The target is an ABM domain-containing protein from Acidobacteriota.

Target sequence: MFVALWEFEVKPGCEERFQKVHGPEGDWAKLFRSDANYQETRLLHDPEHPAMFLTLDFWASQQAYETFMTSHAAEYERLDAEGEKSTLRERKIGWFEQVDS

Starting minibinder sequence: MSLVELDRILLSPGDNFGYSREWLIVHIRQRIRELERQIRKQEAGGASSPRARDHIAMMRRRIARLKARLAELEA

The predicted pose of the binder on its target:
């Protein structure tokens, strides 16, 4: 299991708009569902920092994730531009692999 | 054929999936040109967001893998 983590500082009052793009039922997740290697998106909020959110995008592998993103460049560009309307900052936390037991 | 499926075919070392060597070379070169055009488009549009930069980095890594495959096929 591969996970891409992003941190966002959301503009005051834009939380609903942000979730419509980045939430588990949002525009990114809807695009990703066209690929069988996509698993889910989780949206986390930091209760001590009200503007701070994390997205976790779960995929079968890094290769599947990169192949999808480089094969959907126009949609990637459009969704990034739409998401920027609701955020003050975006930061890639990183790419992670689930440790299996 | 989707671009996802095409990239899988082009990037699988040692497996041509029944396609000729010439077919692979032509399509790898075409795919590299398409990715390079997308990078230029995004850079010309001011690609300053962290997501835009990450996407360009993904495309550059993809180009590098395609070039390595191309060199293998042309050896």
């Amino acid at each position: 299991m591969f996970v891409a983590l992003w941190e966002f500082e959301v503009k005051p009052g834009c939380e609903e708009r942000f979730q419509k793009v980045h939430g588990p039922e949002g525009d990114w997740a809807k695009l990703f569902r066209s690929d069988a290697n996509y698993q889910e998106t989780r949206l986390l909020h930091d209760p001590e920092h009200p503007a701070m959110f994390l997205t976790l995008d779960f995929w079968a592998s890094q290769q599947a994730y990169e192949t999808f993103m480089t094969s959907h460049a126009a949609e990637y560009e459009r969704l990034d531009a739409e998401g920027e309307k609701s955020t003050l900052r975006e930061r890639k936390i990183g790419w992670f692999e689930q440790v299996d037991s | 054929m989707s671009l996802v499926e095409l990239d899988r075919i082009l990037l699988s070392p040692g497996d041509n999936f029944g396609y000729s060597r010439e077919w692979l070379i032509v399509h790898i070169r075409q795919r590299i040109r398409e990715l390079e055009r997308q990078i230029r488009k995004q850079e010309a549009g001011g690609a300053s967001s962290p997501r835009a930069r990450d996407h360009i980095a993904m495309m550059r890594r993809r180009i590098a893998r395609l070039k390595a495959r191309l060199a293998e096929l042309e050896a």

All structures and effects described here come from computation, not from experiment.

## Trial 1: V4I and R51T

After the swaps V4I and R51T, predicted binding falls far below that of the starting design, our first reference. The binder's V4, in helix 1, rests against target T67. Its R51, in helix 3, lies against target W6, W28, Y76 and D80 and hydrogen bonds to the Y76 backbone. The variant cannot be placed reliably on the target. Threonine probably lacks arginine's reach, but a paired change cannot tell us which swap is responsible.

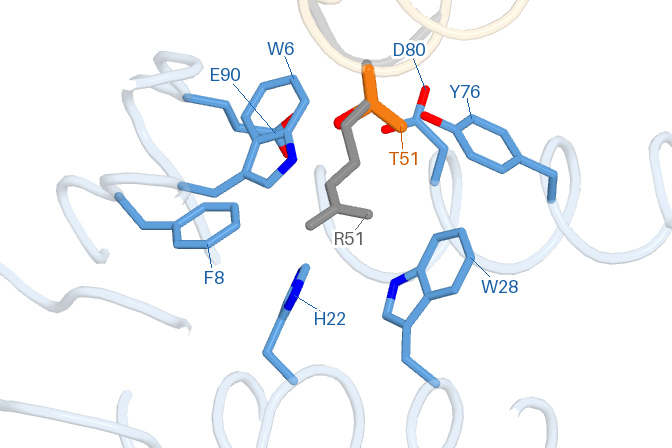
R51T laid onto the reference's pose near target W6, W28, Y76 and D80, with the old side chain gray, the new one orange and target residues blue. Throughout, dashed lines are the polar contacts of just the one model drawn; the text counts only contacts that most of the models share.

## Trial 2: R51K and D54L

Introduced into the reference, R51K and D54L are predicted to loosen binding greatly. Lysine keeps the charge at binder position 51 but lacks the flat guanidinium group that suits aromatic neighbors. The binder's D54, a turn along helix 3, touches target W6 and forms a salt bridge with target K92, which leucine cannot do. Either loss could matter, and no dependable model of the complex emerges.

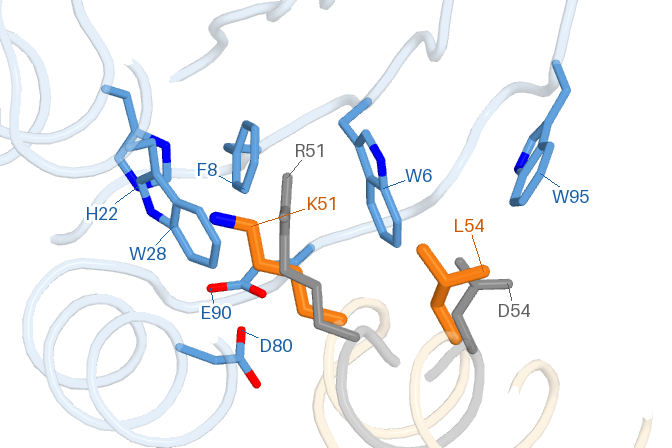
R51K and D54L, with target residues including W6, W28, D80 and W95.

## Trial 3: L35Q and M58F

The L35Q and M58F variant is modelled as a much weaker binder than the reference. The binder's L35, in helix 2, only grazes target T70, whereas its M58, in helix 3, nestles among target Y65, E66, M69 and W95. A rigid ring may fit poorly where flexible methionine sits. With two swaps and no trustworthy bound structure, that remains an inference.

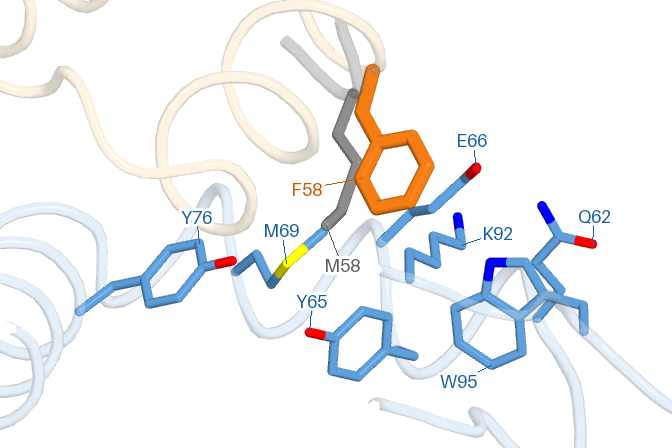
M58F, with target Y65, E66, M69 and W95.

## Trial 4: D7A and A52V

Against the reference, D7A with A52V loses heavily on predicted binding. The binder's D7, in helix 1, brushes target T67, T70 and S71, and its A52, in helix 3, brushes target D80. One swap removes a charge and the other adds a branched side chain. The variant's position on the target is uncertain, and such light contacts do not explain so large a loss.

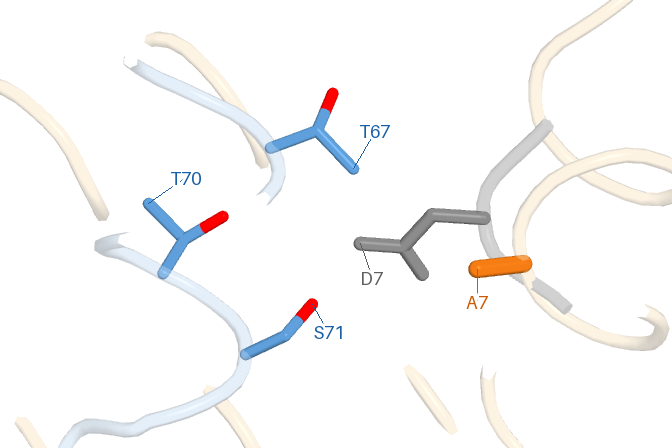
D7A laid onto the reference's pose, near target T67, T70 and S71.

## Trial 5: Y19F and Q38R

For Y19F with Q38R, the affinity prediction goes up. Binder position 19 lies in a loop and has no lasting target contact with either ring. In helix 2, the binder's R38 leans on target A73 just as glutamine does. The added positive charge might suit the nearby acidic surface, but the contacts do not account for the gain. Both swaps are carried into the new reference.

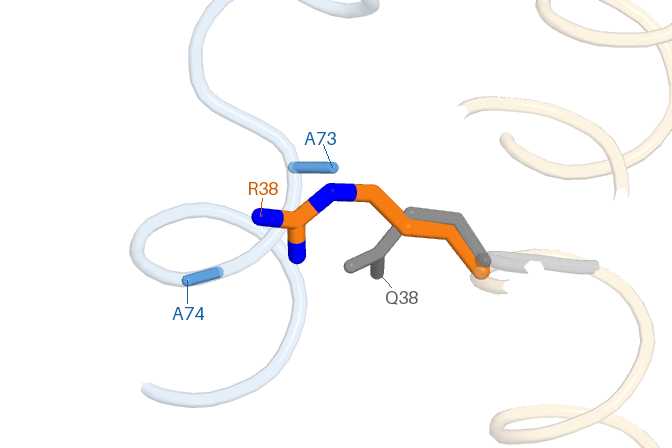
Q38R, with target A73 and A74.

## Trial 6: R61Y

After R61Y, predicted binding is sharply reduced. The binder's R61, in helix 3, does two jobs: it forms a salt bridge with target E66 and lies against target W95. Tyrosine could pair with a tryptophan but offers no positive charge, and the variant finds no convincing placement. Because this swap comes alone, it is direct evidence that the position matters, probably through arginine's combination of charge and reach.

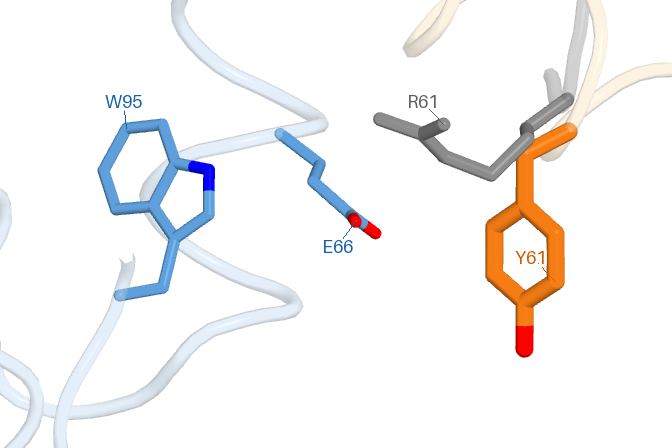
R61Y, with target E66 and W95.

## Trial 7: D54I and R62L

Built into the reference, D54I and R62L greatly weaken modelled binding. The binder's I54 still touches target W6 and K92 and adds W95, but the K92 salt bridge is gone. Further along helix 3, L62 gives up arginine's packing and hydrogen bond with target T67 and meets T70 instead.

Elsewhere, the binder's P50 leaves target W6, while helix 1 gains contacts, including a salt bridge from R8 to target D35. The lost polar pairings may outweigh these gains, though the two swaps cannot be separated.

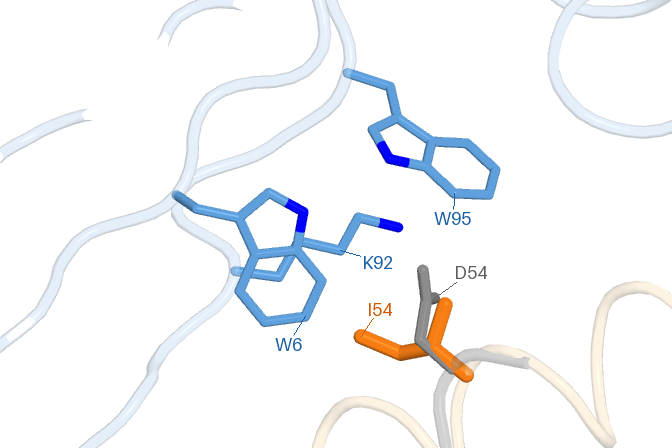
D54I, with target W6, K92 and W95.

## Trial 8: R65L

The R65L variant is predicted to be neither stronger nor weaker than the reference. The binder's R65, in helix 3, only skims target Q63, and leucine makes no persistent contact. There seems to be little to lose at this edge of the interface, and the reference keeps arginine.

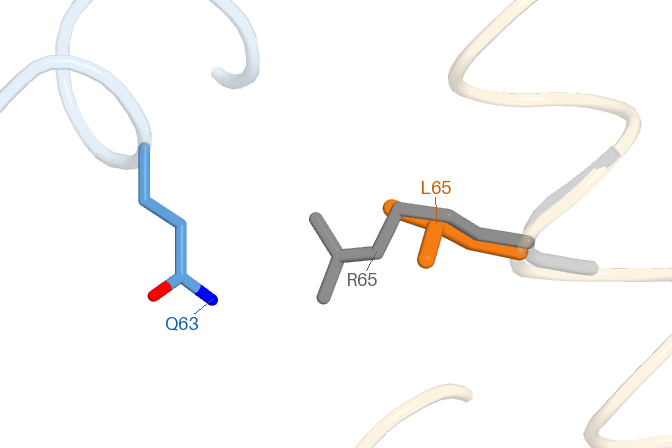
R65L, with target Q63.

## Trial 9: K41H

Against the reference, K41H roughly ties on predicted binding. The binder's K41, in helix 2, forms a salt bridge with target E77 in the starting design but hardly reaches it in the current reference. Histidine makes a hydrogen bond to E77. Exposed hydrogen bonds compete with water, which may be why this one brings no clear benefit. The swap is not kept.

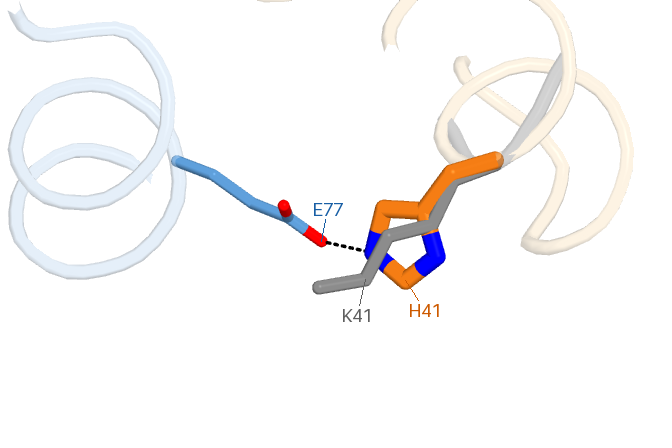
K41H, with target E77.

## Trial 10: R62F

With R62F, computed affinity rises. The binder trades arginine's hydrogen bond to target T67 for a ring that lies across both T67 and T70. Threonines carry methyl groups, so this stretch of target helix can plausibly reward a broad nonpolar side chain.

Helix 1 also gains contacts: binder V4 with target S71, L11 with Q63, and R8 in a salt bridge with D35. R62F joins the reference. Since the hydrogen bond proves dispensable here, suspicion in trial 7 shifts toward D54I, although leucine may simply be a poorer fit than phenylalanine.

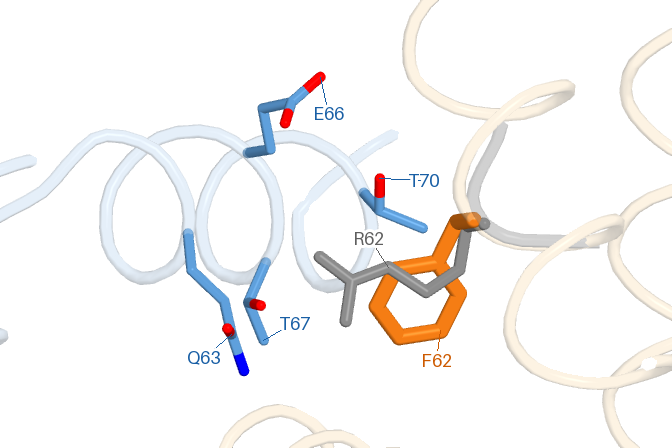
R62F, with target Q63, E66, T67 and T70.

## Trial 11: R38F and D54E

After R38F and D54E, predicted binding is essentially unchanged. In the current reference, the binder's R38 touches target A73 and A74 and forms a salt bridge with E77, and phenylalanine keeps only the alanine contacts. The binder's E54 preserves the target W6 contact and K92 salt bridge while reaching W95.

Binder R51 gains a salt bridge with target D80 but leaves W28, and binder R65 loses one with target E66. The result fits a preference for an acid at position 54, though opposing effects could be cancelling. Neither swap is kept.

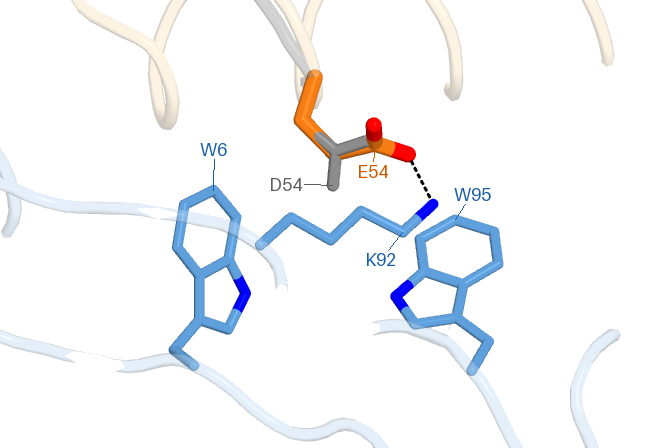
D54E, with target W6, K92 and W95.

## Trial 12: L3I and R65K

Made in the reference, L3I and R65K are expected to preserve binding at about the same level. Both leucine and isoleucine at binder position 3, in helix 1, rest on target S71. The binder's R65 now forms a salt bridge with target E66, whereas lysine only brushes Q63 and E66. That bridge appears to contribute little, and the reference stands.

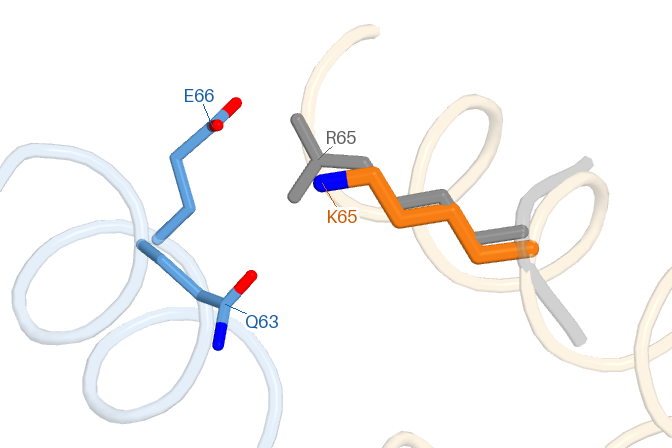
R65K, with target Q63 and E66.

## Trial 13: R51K and M58A

The R51K and M58A variant is predicted to be by far the weaker binder. The binder's K51 retains contacts with target W6, F8, W28, Y76 and D80 and the Y76 backbone hydrogen bond, losing only E90. Its A58 keeps target M69 but loses Y65, E66 and W95.

Binder R65 also shifts from target E66 to Q63, and binder L11 leaves Q63. The space vacated by methionine is a plausible cause, but R51K appears in the large loss of trial 2 as well and cannot be cleared.

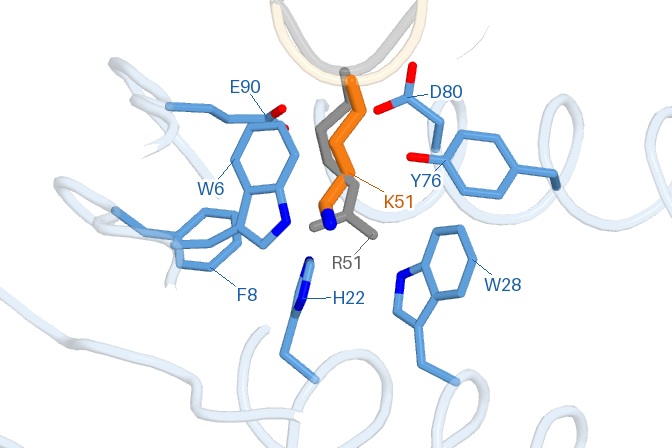
R51K, with target residues including W6, F8, W28, Y76, D80 and E90.

## Trial 14: V4N

Against the reference, V4N comes out about even on predicted binding. The binder's V4 touches just target S71, while asparagine hydrogen bonds to D35 and S71 and lies against F68, S71 and H72. The cost of stripping water from an amide may offset these additions, so extra contacts need not mean a better design. Valine stays.

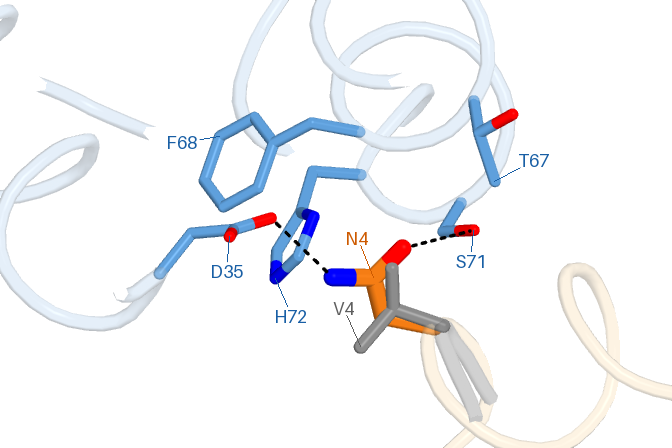
V4N, with target D35, F68, S71 and H72.

## Trial 15: P50D

For P50D, the affinity prediction goes down. The binder's P50, at the start of helix 3, sits against target W6 and E90. Aspartate leaves both for target R91, while binder R51 loses target F8 and E90, and binder L11 loses Q63. Proline's compact nonpolar ring probably suits the tryptophan, whereas an acid may be repelled by E90. The reference keeps proline.

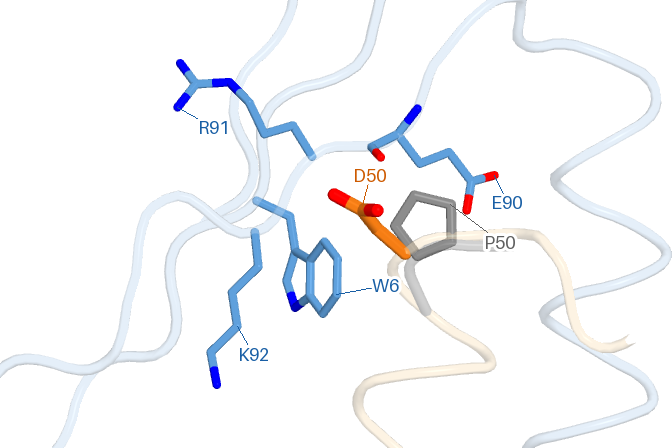
P50D, with target W6, E90, R91 and K92.

## Trial 16: R65N

After R65N, modelled binding stays much the same. Asparagine loses the binder's salt bridge to target E66 and makes no regular contact in its place. Together with the leucine and lysine variants, this suggests that position 65 is tolerant. The swap is not carried forward.

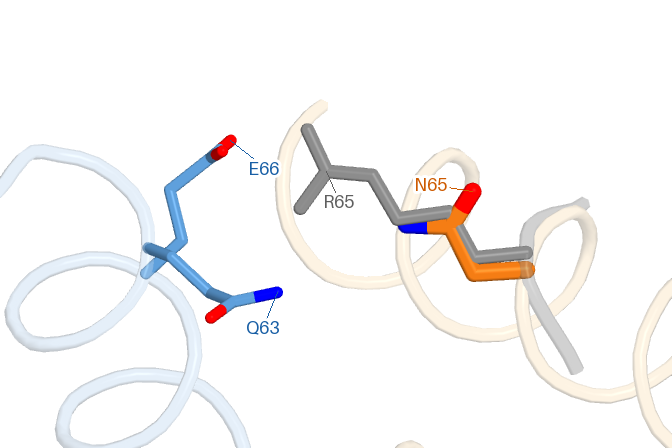
R65N, with target Q63 and E66.

## Trial 17: V4L and L11T

Engineered into the reference, V4L and L11T are predicted to tighten binding. The binder's L4 extends beyond valine's contact with target S71 to D35, T67, F68 and H72. It covers much the same patch as asparagine, perhaps at a lower cost in shedding water. Also in helix 1, T11 gives up leucine's contact with target Q63.

Binder R65 gains packing with target Q63 and a hydrogen bond to T67, while binder R38 leaves target A74 and R51 leaves F8 and W28. Leucine is the more obvious source of the gain, but neither swap is tested alone. Both are kept.

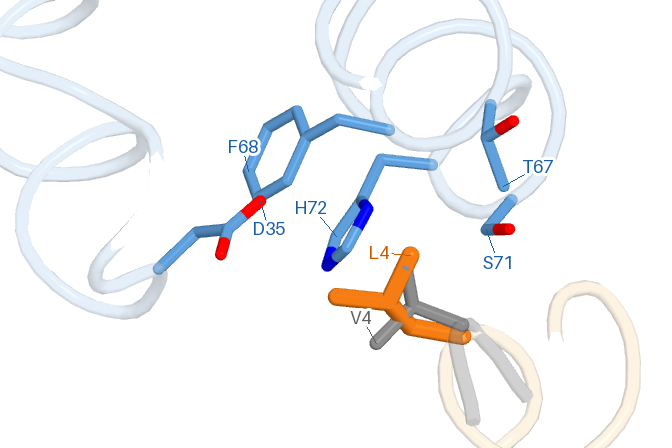
V4L, with target D35, T67, F68, S71 and H72.

## What the target asks of a binder

The best design carries V4L, L11T, Y19F, Q38R and R62F, and is predicted to bind far better than the start.

Final sequence: MSLLELDRILTSPGDNFGFSREWLIVHIRQRIRELERRIRKQEAGGASSPRARDHIAMMRRFIARLKARLAELEA

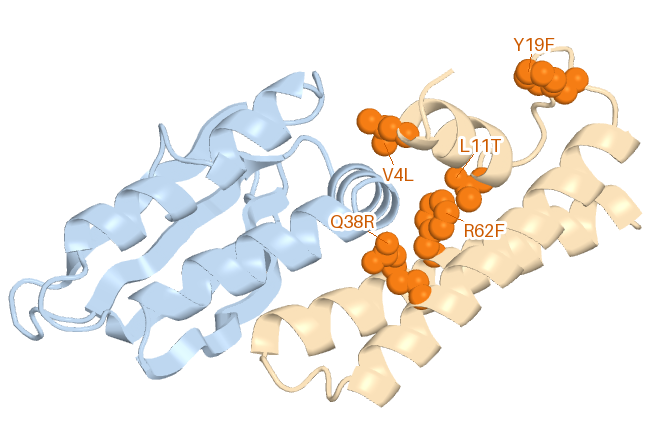
The whole final complex, with the target pale blue, the binder pale orange and side chains that differ from the start as orange spheres.

The predictions favor an interface carried by the binder's helix 3. Single swaps support proline at 50 against target W6 and E90, arginine at 61 against target E66 and W95, and phenylalanine at 62 across target T67 and T70. Paired swaps suggest keeping arginine at 51 by target W6, Y76 and D80, an acid at 54 for target K92, and methionine at 58 among target Y65, M69 and W95. The binder's S49 hydrogen bonds to target D80 and E84, and its H55 to the target M69 backbone, but neither is varied.

On the flanks, the best model has leucine at binder position 4 beside target F68 and H72, and arginine at 38 facing target E77. Positions 3, 41 and 65 accept the replacements tried with little change.

The predictions argue against aspartate at 50 and tyrosine at 61. With less certainty, they discourage shortening 51, making 54 nonpolar, putting alanine or phenylalanine at 58, and combining D7A with A52V.